# Reading a nanobody interface on guanine deaminase

The starting design was a 122-residue nanobody modelled against a guanine deaminase from Pseudomonadota. It sat over a strand and turn of the enzyme, with its F37, F47, A50, A96 and R98 gathered around the target's W35. Its CDR2 and CDR3 loops also reached a neighbouring, arginine-rich stretch of the target, R64 to R67.

Target sequence: MYQETFMKRALALSAKALETPGTEPFGAVVVKDGWVVGEGLNHSVANFDPTSHGEVEAIRDACRRLRSVDLAGCDLYTSCEPCALCVAAMRIVGIRELFYAASMEQAGQAFDGLPAAARHPIDVDDLRAEAGAPLALRKMPAQQHLADKATEVLAAWAAPRKR

Starting nanobody: QVQLVESGGGLVQAGGSLRLSCAASGLTFDDYALGWFRQAPGKEREFVAAIFTETDALYADSVKGRFTISRDNSKNTQYLQMNSLKPEDTAVYYCAARQIGVPRGRKRKEYWGQGTQVTVSS

Backbone model:
């Protein structure tokens, strides 16, 4: 069930970017049964980590605090509609429901006219399209090598776990 | 039998302080996140604070800087130090413990105290 207090918390996190170099105004909160268990703000530039989006940070934070890679039953509140990276992260950990404030279109309109140096460039539409495309159709070329040796490691790992 | 018992509530004037305690019997806190929630009359129960390790805590924005949650696992007790109290802090305060690190497919245990009244007069 949506609770406004948690969205306000995500927005308060995003507002920290107004005064914090190396951050961008994308805040997120993970909630489990009324418990705030994780928080995040986009620290991509500050941390030299392009995966350090607000949602990803909140997920990492919640997993560490709950000592689990499974966030089933958790809701994620985010200040802005997530990109493909963050959607994938939410799906992997099993986030139950996403609540977002600004749409991707609204964020794009708010940033219209910004020079490239003003923030870390984000091509969210291209990222979304590419992540869903078959390997052969992606812009990033891919080649397969040493499949037999890689498969041996996978099989060796799996064998004792099948019994 | 698991039991969480709050103490330390009462009546205090605005600007005053109270320290809430929550003692557990029938469990040890080692594998639990500990928290405080509050409920004012006619309102939904709201998150106040959680503590995950002795040094890792989160607070509701409305209490940050005024309240401090702490835990003493050796005494199976958690505490909420409430400073600079305001009339809007008036509520029944509940302590809670929620199991963490539960293997997939197992139900996470959660326990609640009976609540303690905090009344802040203007």
């Amino acid at each position: 069930m949506y609770q406004e207090t948690f969205m306000k918390r995500a927005l308060a996190l995003s507002a920290k970017a107004l005064e914090t170099p190396g951050t961008e105004p994308f805040g997120a909160v993970v909630v489990k049964d009324g418990w705030v268990v994780g928080e995040g703000l986009n620290h991509s530039v500050a941390n030299f980590d392009p995966t350090s989006h607000g949602e990803v940070e909140a997920i990492r934070d919640a997993c560490r605090r709950l000592r689990s890679v499974d966030l089933a039953g958790c809701d994620l509140y985010t200040s802005c509609e997530p990109c493909a990276l963050c959607v994938a992260a939410m799906r992997i950990v099993g986030i139950r429901e996403l609540f977002y404030a600004a749409s991707m279109e609204q964020a794009g309109q708010a940033f219209d006219g910004l020079p490239a140096a003003a923030r870390h460039p984000i091509d969210v539409d291209d990222l979304r399209a590419e992540a869903g495309a078959p390997l052969a159709l992606r812009k990033m070329p891919a080649q397969q090598h040493l499949a037999d040796k890689a498969t041996e490691v996978l099989a060796a790992w799996a064998a004792p776990r099948k019994r | 039998q698991v039991q969480l018992v709050e103490s330390g509530g009462g009546l205090v004037q605005a600007g005053g302080s109270l320290r809430l305690s929550c003692a557990a019997s029938g469990l040890t806190f080692d594998d639990y996140a500990l928290g405080w929630f509050r409920q004012a009359p006619g309102k939904e129960r709201e998150f106040v604070a959680a503590i995950f390790t002795e040094t890792d805590a989160l607070y509701a924005d409305s209490v940050k800087g005024r309240f401090t949650i702490s835990r003493d696992n050796s005494k199976n007790t958690q505490y909420l130090q409430m400073n600079s109290l305001k009339p809007e802090d008036t509520a029944v305060y509940y302590c809670a413990a929620r199991q963490i690190g539960v293997p997939r497919g197992r139900k996470r245990k959660e326990y609640w105290g009976q609540g303690t009244q905090v009344t802040v007069s203007s």

Nothing here was tested at the bench: the structures and all effects on binding are model predictions. Residues are numbered sequentially along each chain, not by an antibody scheme. Each mutant was made from, and compared with, the best design so far, called the parent.

## CDR2 and the base of CDR3

The first mutant, D56L with R98L, was a far poorer predicted binder. The nanobody's D56 had formed salt bridges with target R64 and R65, and its R98 another with target D33. Leucine can make none of these, and the model found no convincing placement for the mutant. Either substitution could have been responsible.

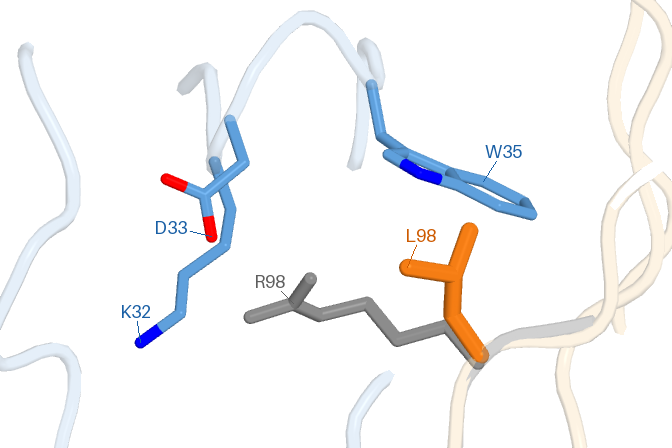
R98L overlaid on the parent's pose near target K32, D33 and W35, with the old side chain gray, the new one orange and target residues blue. These views use one predicted model apiece and draw its polar contacts as dashes; only those that persist from model to model count as bonds in the text.

G35V with L58V brought a large predicted loss. The nanobody's G35 had only grazed target W35, while L58 had rested on target V36, V37, E39 and R65. No reliable complex emerged. Valine may have crowded the first site or fallen short at the second.

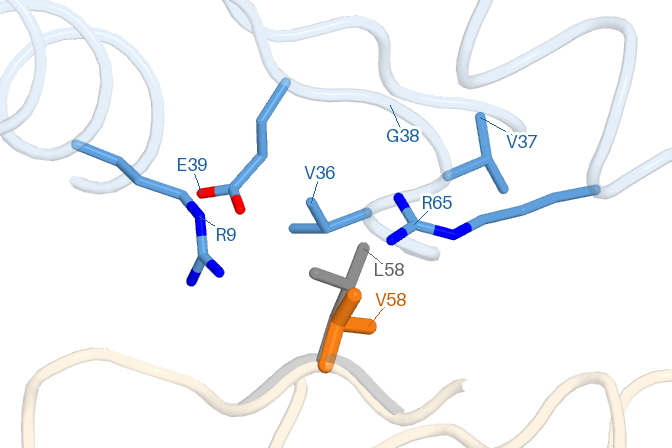
L58V overlaid on the parent's pose near target V36, V37, E39 and R65.

R98Y was predicted to be advantageous. Arginine had paired with target D33, but had also put a positive charge beside target K32. Tyrosine kept the packing on K32, D33 and W35, hydrogen-bonded to D33 and reached target L66 as well. Relief from charge repulsion plausibly helped, even though the nanobody's D31 lost its salt bridge to target R67. This mutant became the parent.

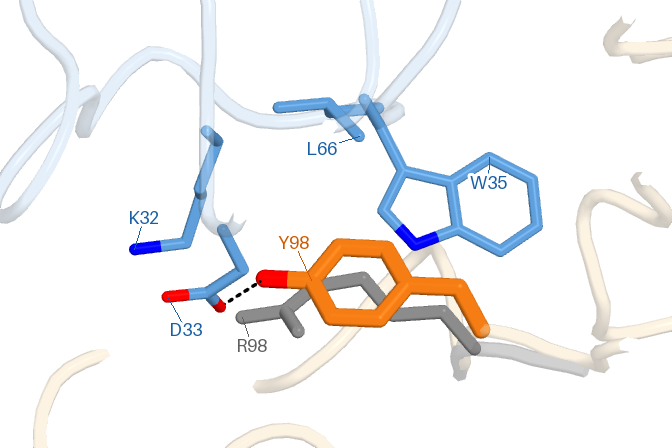
R98Y beside target K32, D33, W35 and L66.

## Along the target's R64 to R67 stretch

Combining F52Y and I100A gave a poorer predicted binder. Tyrosine preserved the phenylalanine's contacts with target V37 and R65 and added a hydrogen bond to the V36 backbone. Alanine still touched target R67 but, unlike isoleucine, missed L66. The lost packing may have outweighed the new bond, though this pair alone could not show that.

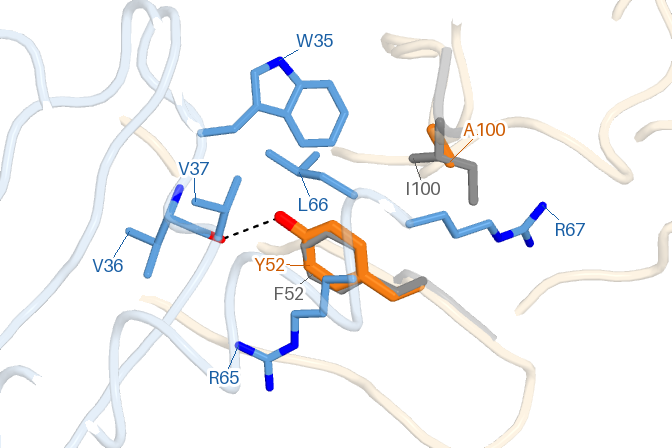
F52Y and I100A with target V36, V37, R65, L66 and R67.

A96H with G101A was predicted to be severely damaging, and the mutant could not be placed with confidence. The nanobody's A96 had lain against target W35, and G101 had made a backbone-to-backbone hydrogen bond with target L66. Both substitutions added bulk where space may have been scarce.

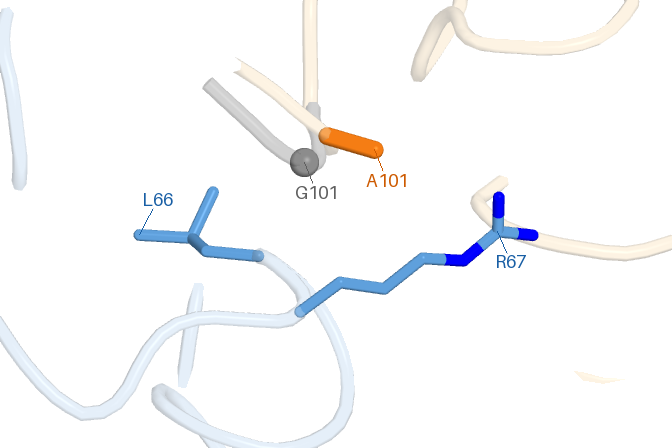
G101A overlaid on the parent's pose beside target L66 and R67.

I100R was predicted to be tolerated, with no real gain, so the parent stayed. Arginine gave up isoleucine's packing on target L66, kept that on R67, and hydrogen-bonded to the backbones of target R64 and R65. Those bonds, and the return of the nanobody's D31 salt bridge, may have offset the like charge of R67.

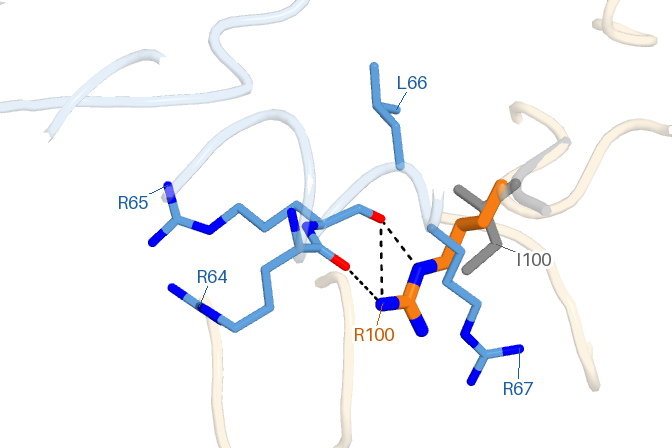
I100R alongside target R64, R65, L66 and R67.

The mutant carrying D56N and G101D was a much poorer predicted binder, with no dependable pose. Asparagine removed the charge that had paired with target R64 and R65. Aspartate replaced the glycine bonded to target L66, perhaps restricting a backbone that needed its freedom. Their effects could not be separated.

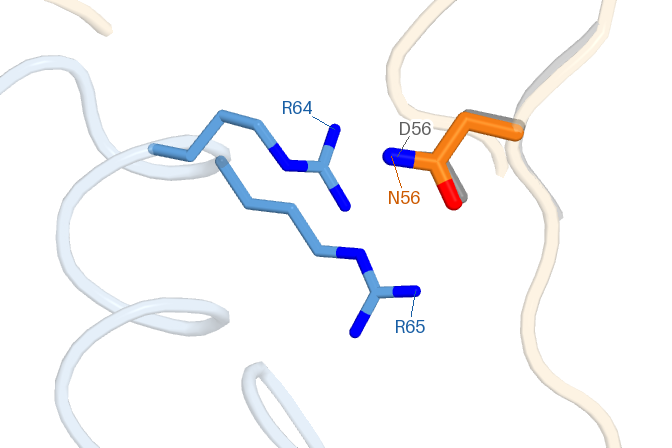
D56N overlaid on the parent's pose facing target R64 and R65.

## Around the target's W35 and R9

A33T with Y59R produced a steep predicted loss. Threonine packed on target W35, which alanine had scarcely reached, and arginine kept tyrosine's backbone hydrogen bond to target R9. The nanobody's D61 gained a salt bridge to R9, while its D56 lost the one to target R64. These mixed changes did not readily explain so large a drop.

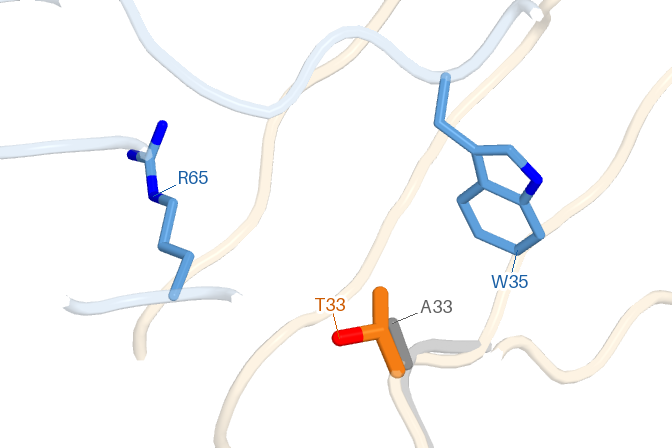
A33T near target W35 and R65.

Y98W on its own was predicted to be highly damaging. Tyrosine had fitted among target K32, D33, W35 and L66, whereas tryptophan left the model without a credible complex. The larger double ring probably did not fit there.

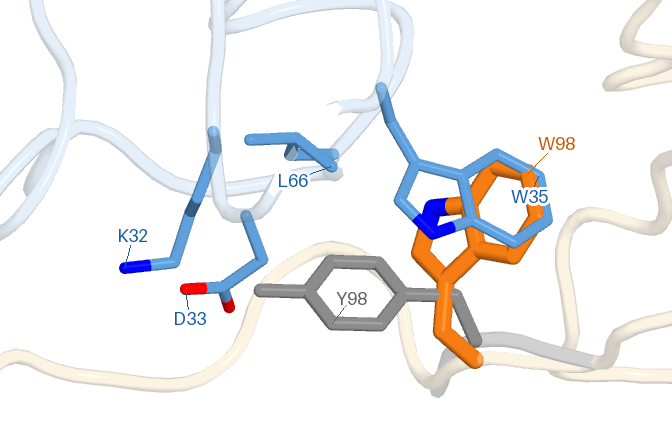
Y98W overlaid on the parent's pose among target K32, D33, W35 and L66.

## Loops facing the target's R65, L66 and R67

D30G together with I100K made a far poorer predicted binder. The nanobody's D30 had brushed target R67, and glycine made no steady contact. Lysine packed on target L66 but not R67, and the nanobody's Y98 lost its hold on target D33. Removing an acid and adding a base may have suited this positive surface badly, though the tolerated I100R argued against blaming the added charge alone.

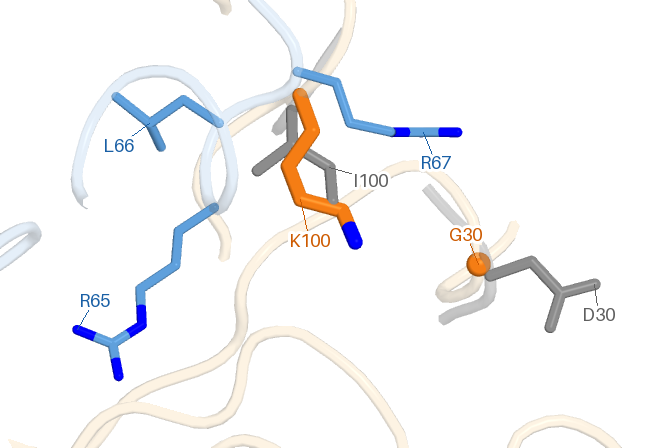
I100K and D30G with target R65, L66 and R67.

For L58P with G101L, the result was a predicted loss. Proline kept leucine's contacts with target V36 and R65 but not E39, and the neighbouring Y59 lost its backbone bond to target R9. At nanobody position 101, packing on target R67 replaced the backbone bond to L66. The new packing apparently did not repay the two missing bonds.

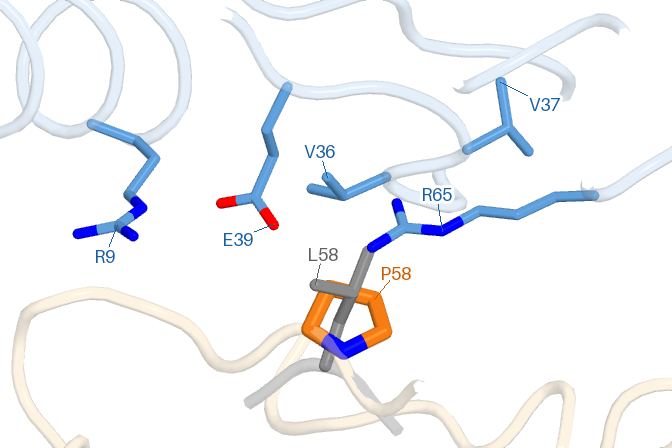
L58P with target R9, V36, V37, E39 and R65.

A large predicted loss followed from F52Q alone. The phenylalanine ring had lain against target V37 and R65, and with glutamine no trustworthy pose was found. A flexible, polar side chain was probably a poor replacement for that flat, nonpolar surface.

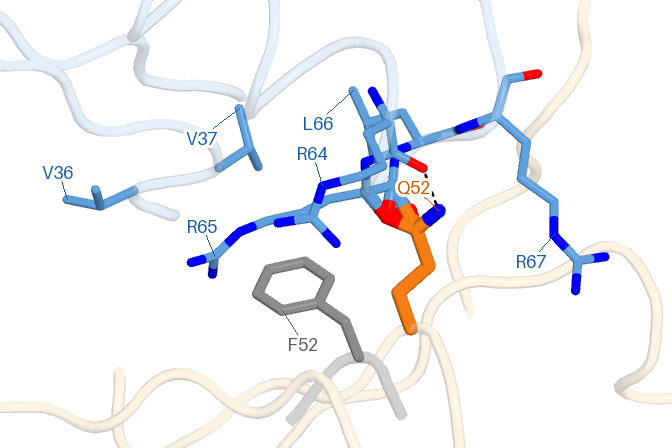
F52Q overlaid on the parent's pose near target V37 and R65.

I100A, this time by itself, was predicted to be damaging. Alanine touched target L66 but not R67, and the adjacent G101 lost its backbone bond to L66, although the nanobody's R108 gained one. In both mutants carrying it, alanine reached only one of isoleucine's two partners, suggesting that this position needed more length.

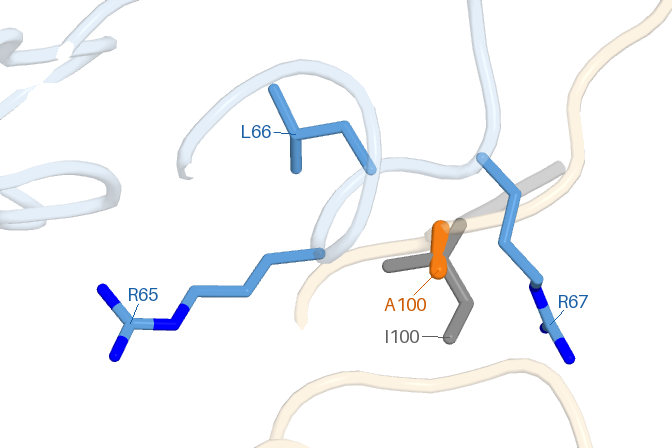
I100A beside target R65, L66 and R67.

## CDR3, CDR1 and the face of W35

Y98L with Q99E yielded a better predicted binder and became the new parent. Leucine packed only on target W35, giving up tyrosine's contacts with K32, D33 and L66. The nanobody's F47 gained packing on W35, and its R108 no longer sat close to the like-charged target K32.

Neither glutamine nor glutamate at position 99 made steady contact with the target. Leucine may have let the nanobody settle around W35, or glutamate may have tempered the positive charge of CDR3, but neither was tested alone. Since L98 had also appeared in the first mutant, suspicion for that predicted loss shifted toward D56L.

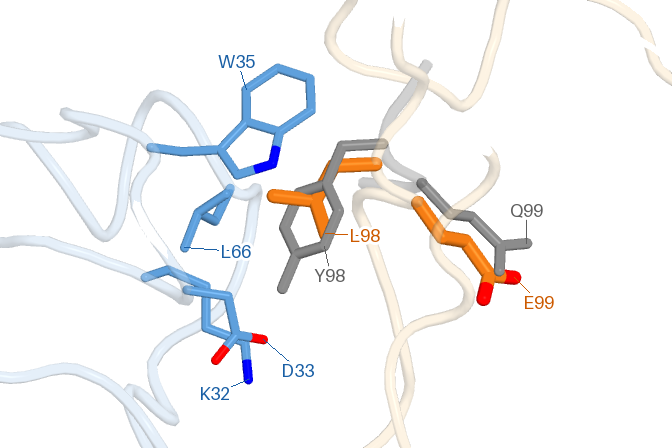
Y98L and Q99E with target K32, D33, W35 and L66.

A96Y was predicted to be strongly damaging. Tyrosine packed on target W35 as alanine had, but the nanobody's E110 lost its hydrogen bond to W35. Its D56 and L58 also lost packing on target R65 and V37, respectively. The bulky ring probably disturbed the fit around the tryptophan.

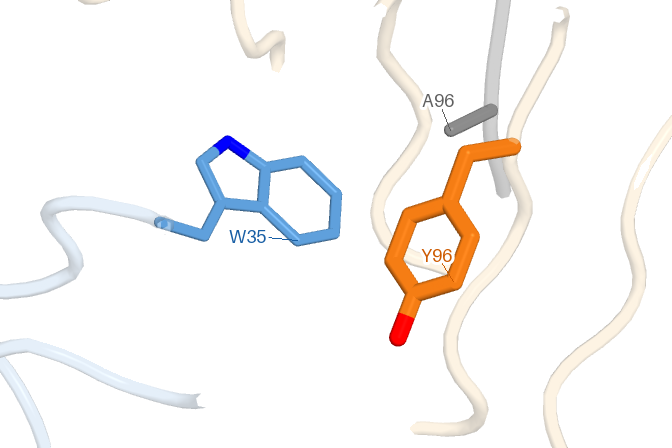
A96Y against target W35.

With A33V, predicted binding was essentially unchanged, and the parent was kept. Valine packed on target W35, which alanine had only skimmed, while the nanobody's D56 and L58 lost packing on target R65 and V37. The trade appeared to be even. It also hinted that Y59R had been the costlier partner of A33T, although threonine is more polar than valine.

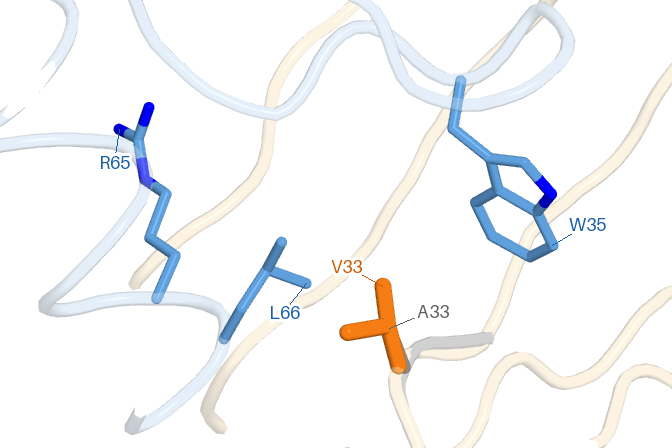
A33V near target W35, R65 and L66.

R104K was predicted to be neutral and was not carried forward. Both side chains were positive and made only glancing contact with target D70, so little change was to be expected.

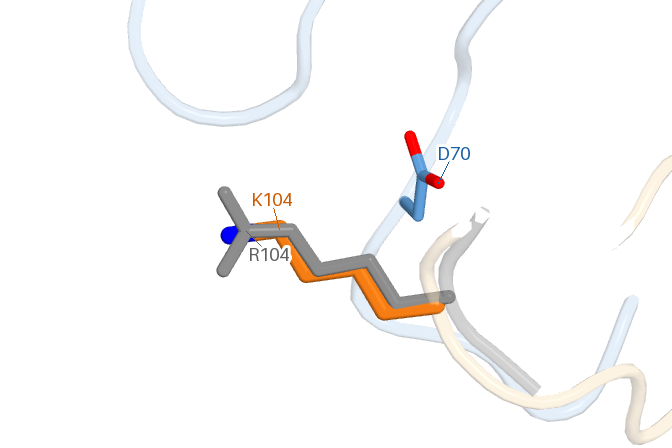
R104K near target D70.

## What this target wants from a binder

The best design overall was the Y98L and Q99E mutant, which differed from the start by R98L and Q99E. It was a far better predicted binder than the starting nanobody, with a confidently modelled interface.

Final nanobody: QVQLVESGGGLVQAGGSLRLSCAASGLTFDDYALGWFRQAPGKEREFVAAIFTETDALYADSVKGRFTISRDNSKNTQYLQMNSLKPEDTAVYYCAALEIGVPRGRKRKEYWGQGTQVTVSS

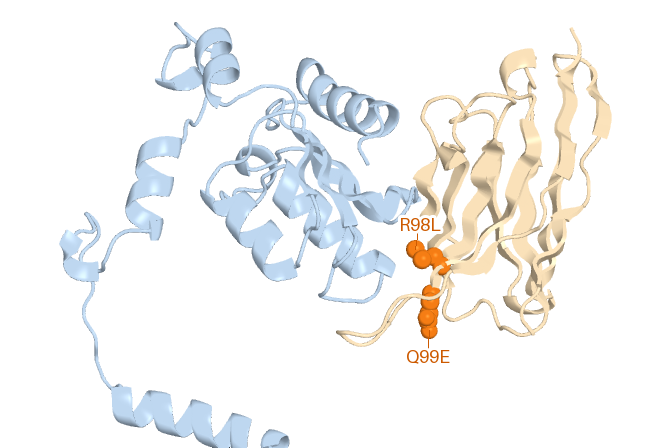
The whole final complex, with the target pale blue, the nanobody pale orange and side chains that differ from the start as orange spheres.

The predictions favored a close, nonpolar fit around target W35, built from the nanobody's F37, F47, A50, A96 and L98 and edged by a hydrogen bond from E110. Position 96 did best small. At 98, tyrosine beat arginine, and leucine did better still when paired with E99.

Beside that core, they favored an aromatic ring at nanobody position 52 and leucine at 58 over the target's strand, plus an acid at 56 facing target R64 and R65. Position 100 suited isoleucine or arginine. The best design also kept two backbone hydrogen bonds, from its Y59 to target R9 and from its G101 to target L66. The evidence for 56, 58, 59 and 101 came only from paired substitutions, so it is less certain.

The clearest things to avoid, by these predictions, were a large ring at nanobody position 96, tryptophan at 98, glutamine at 52 and alanine at 100.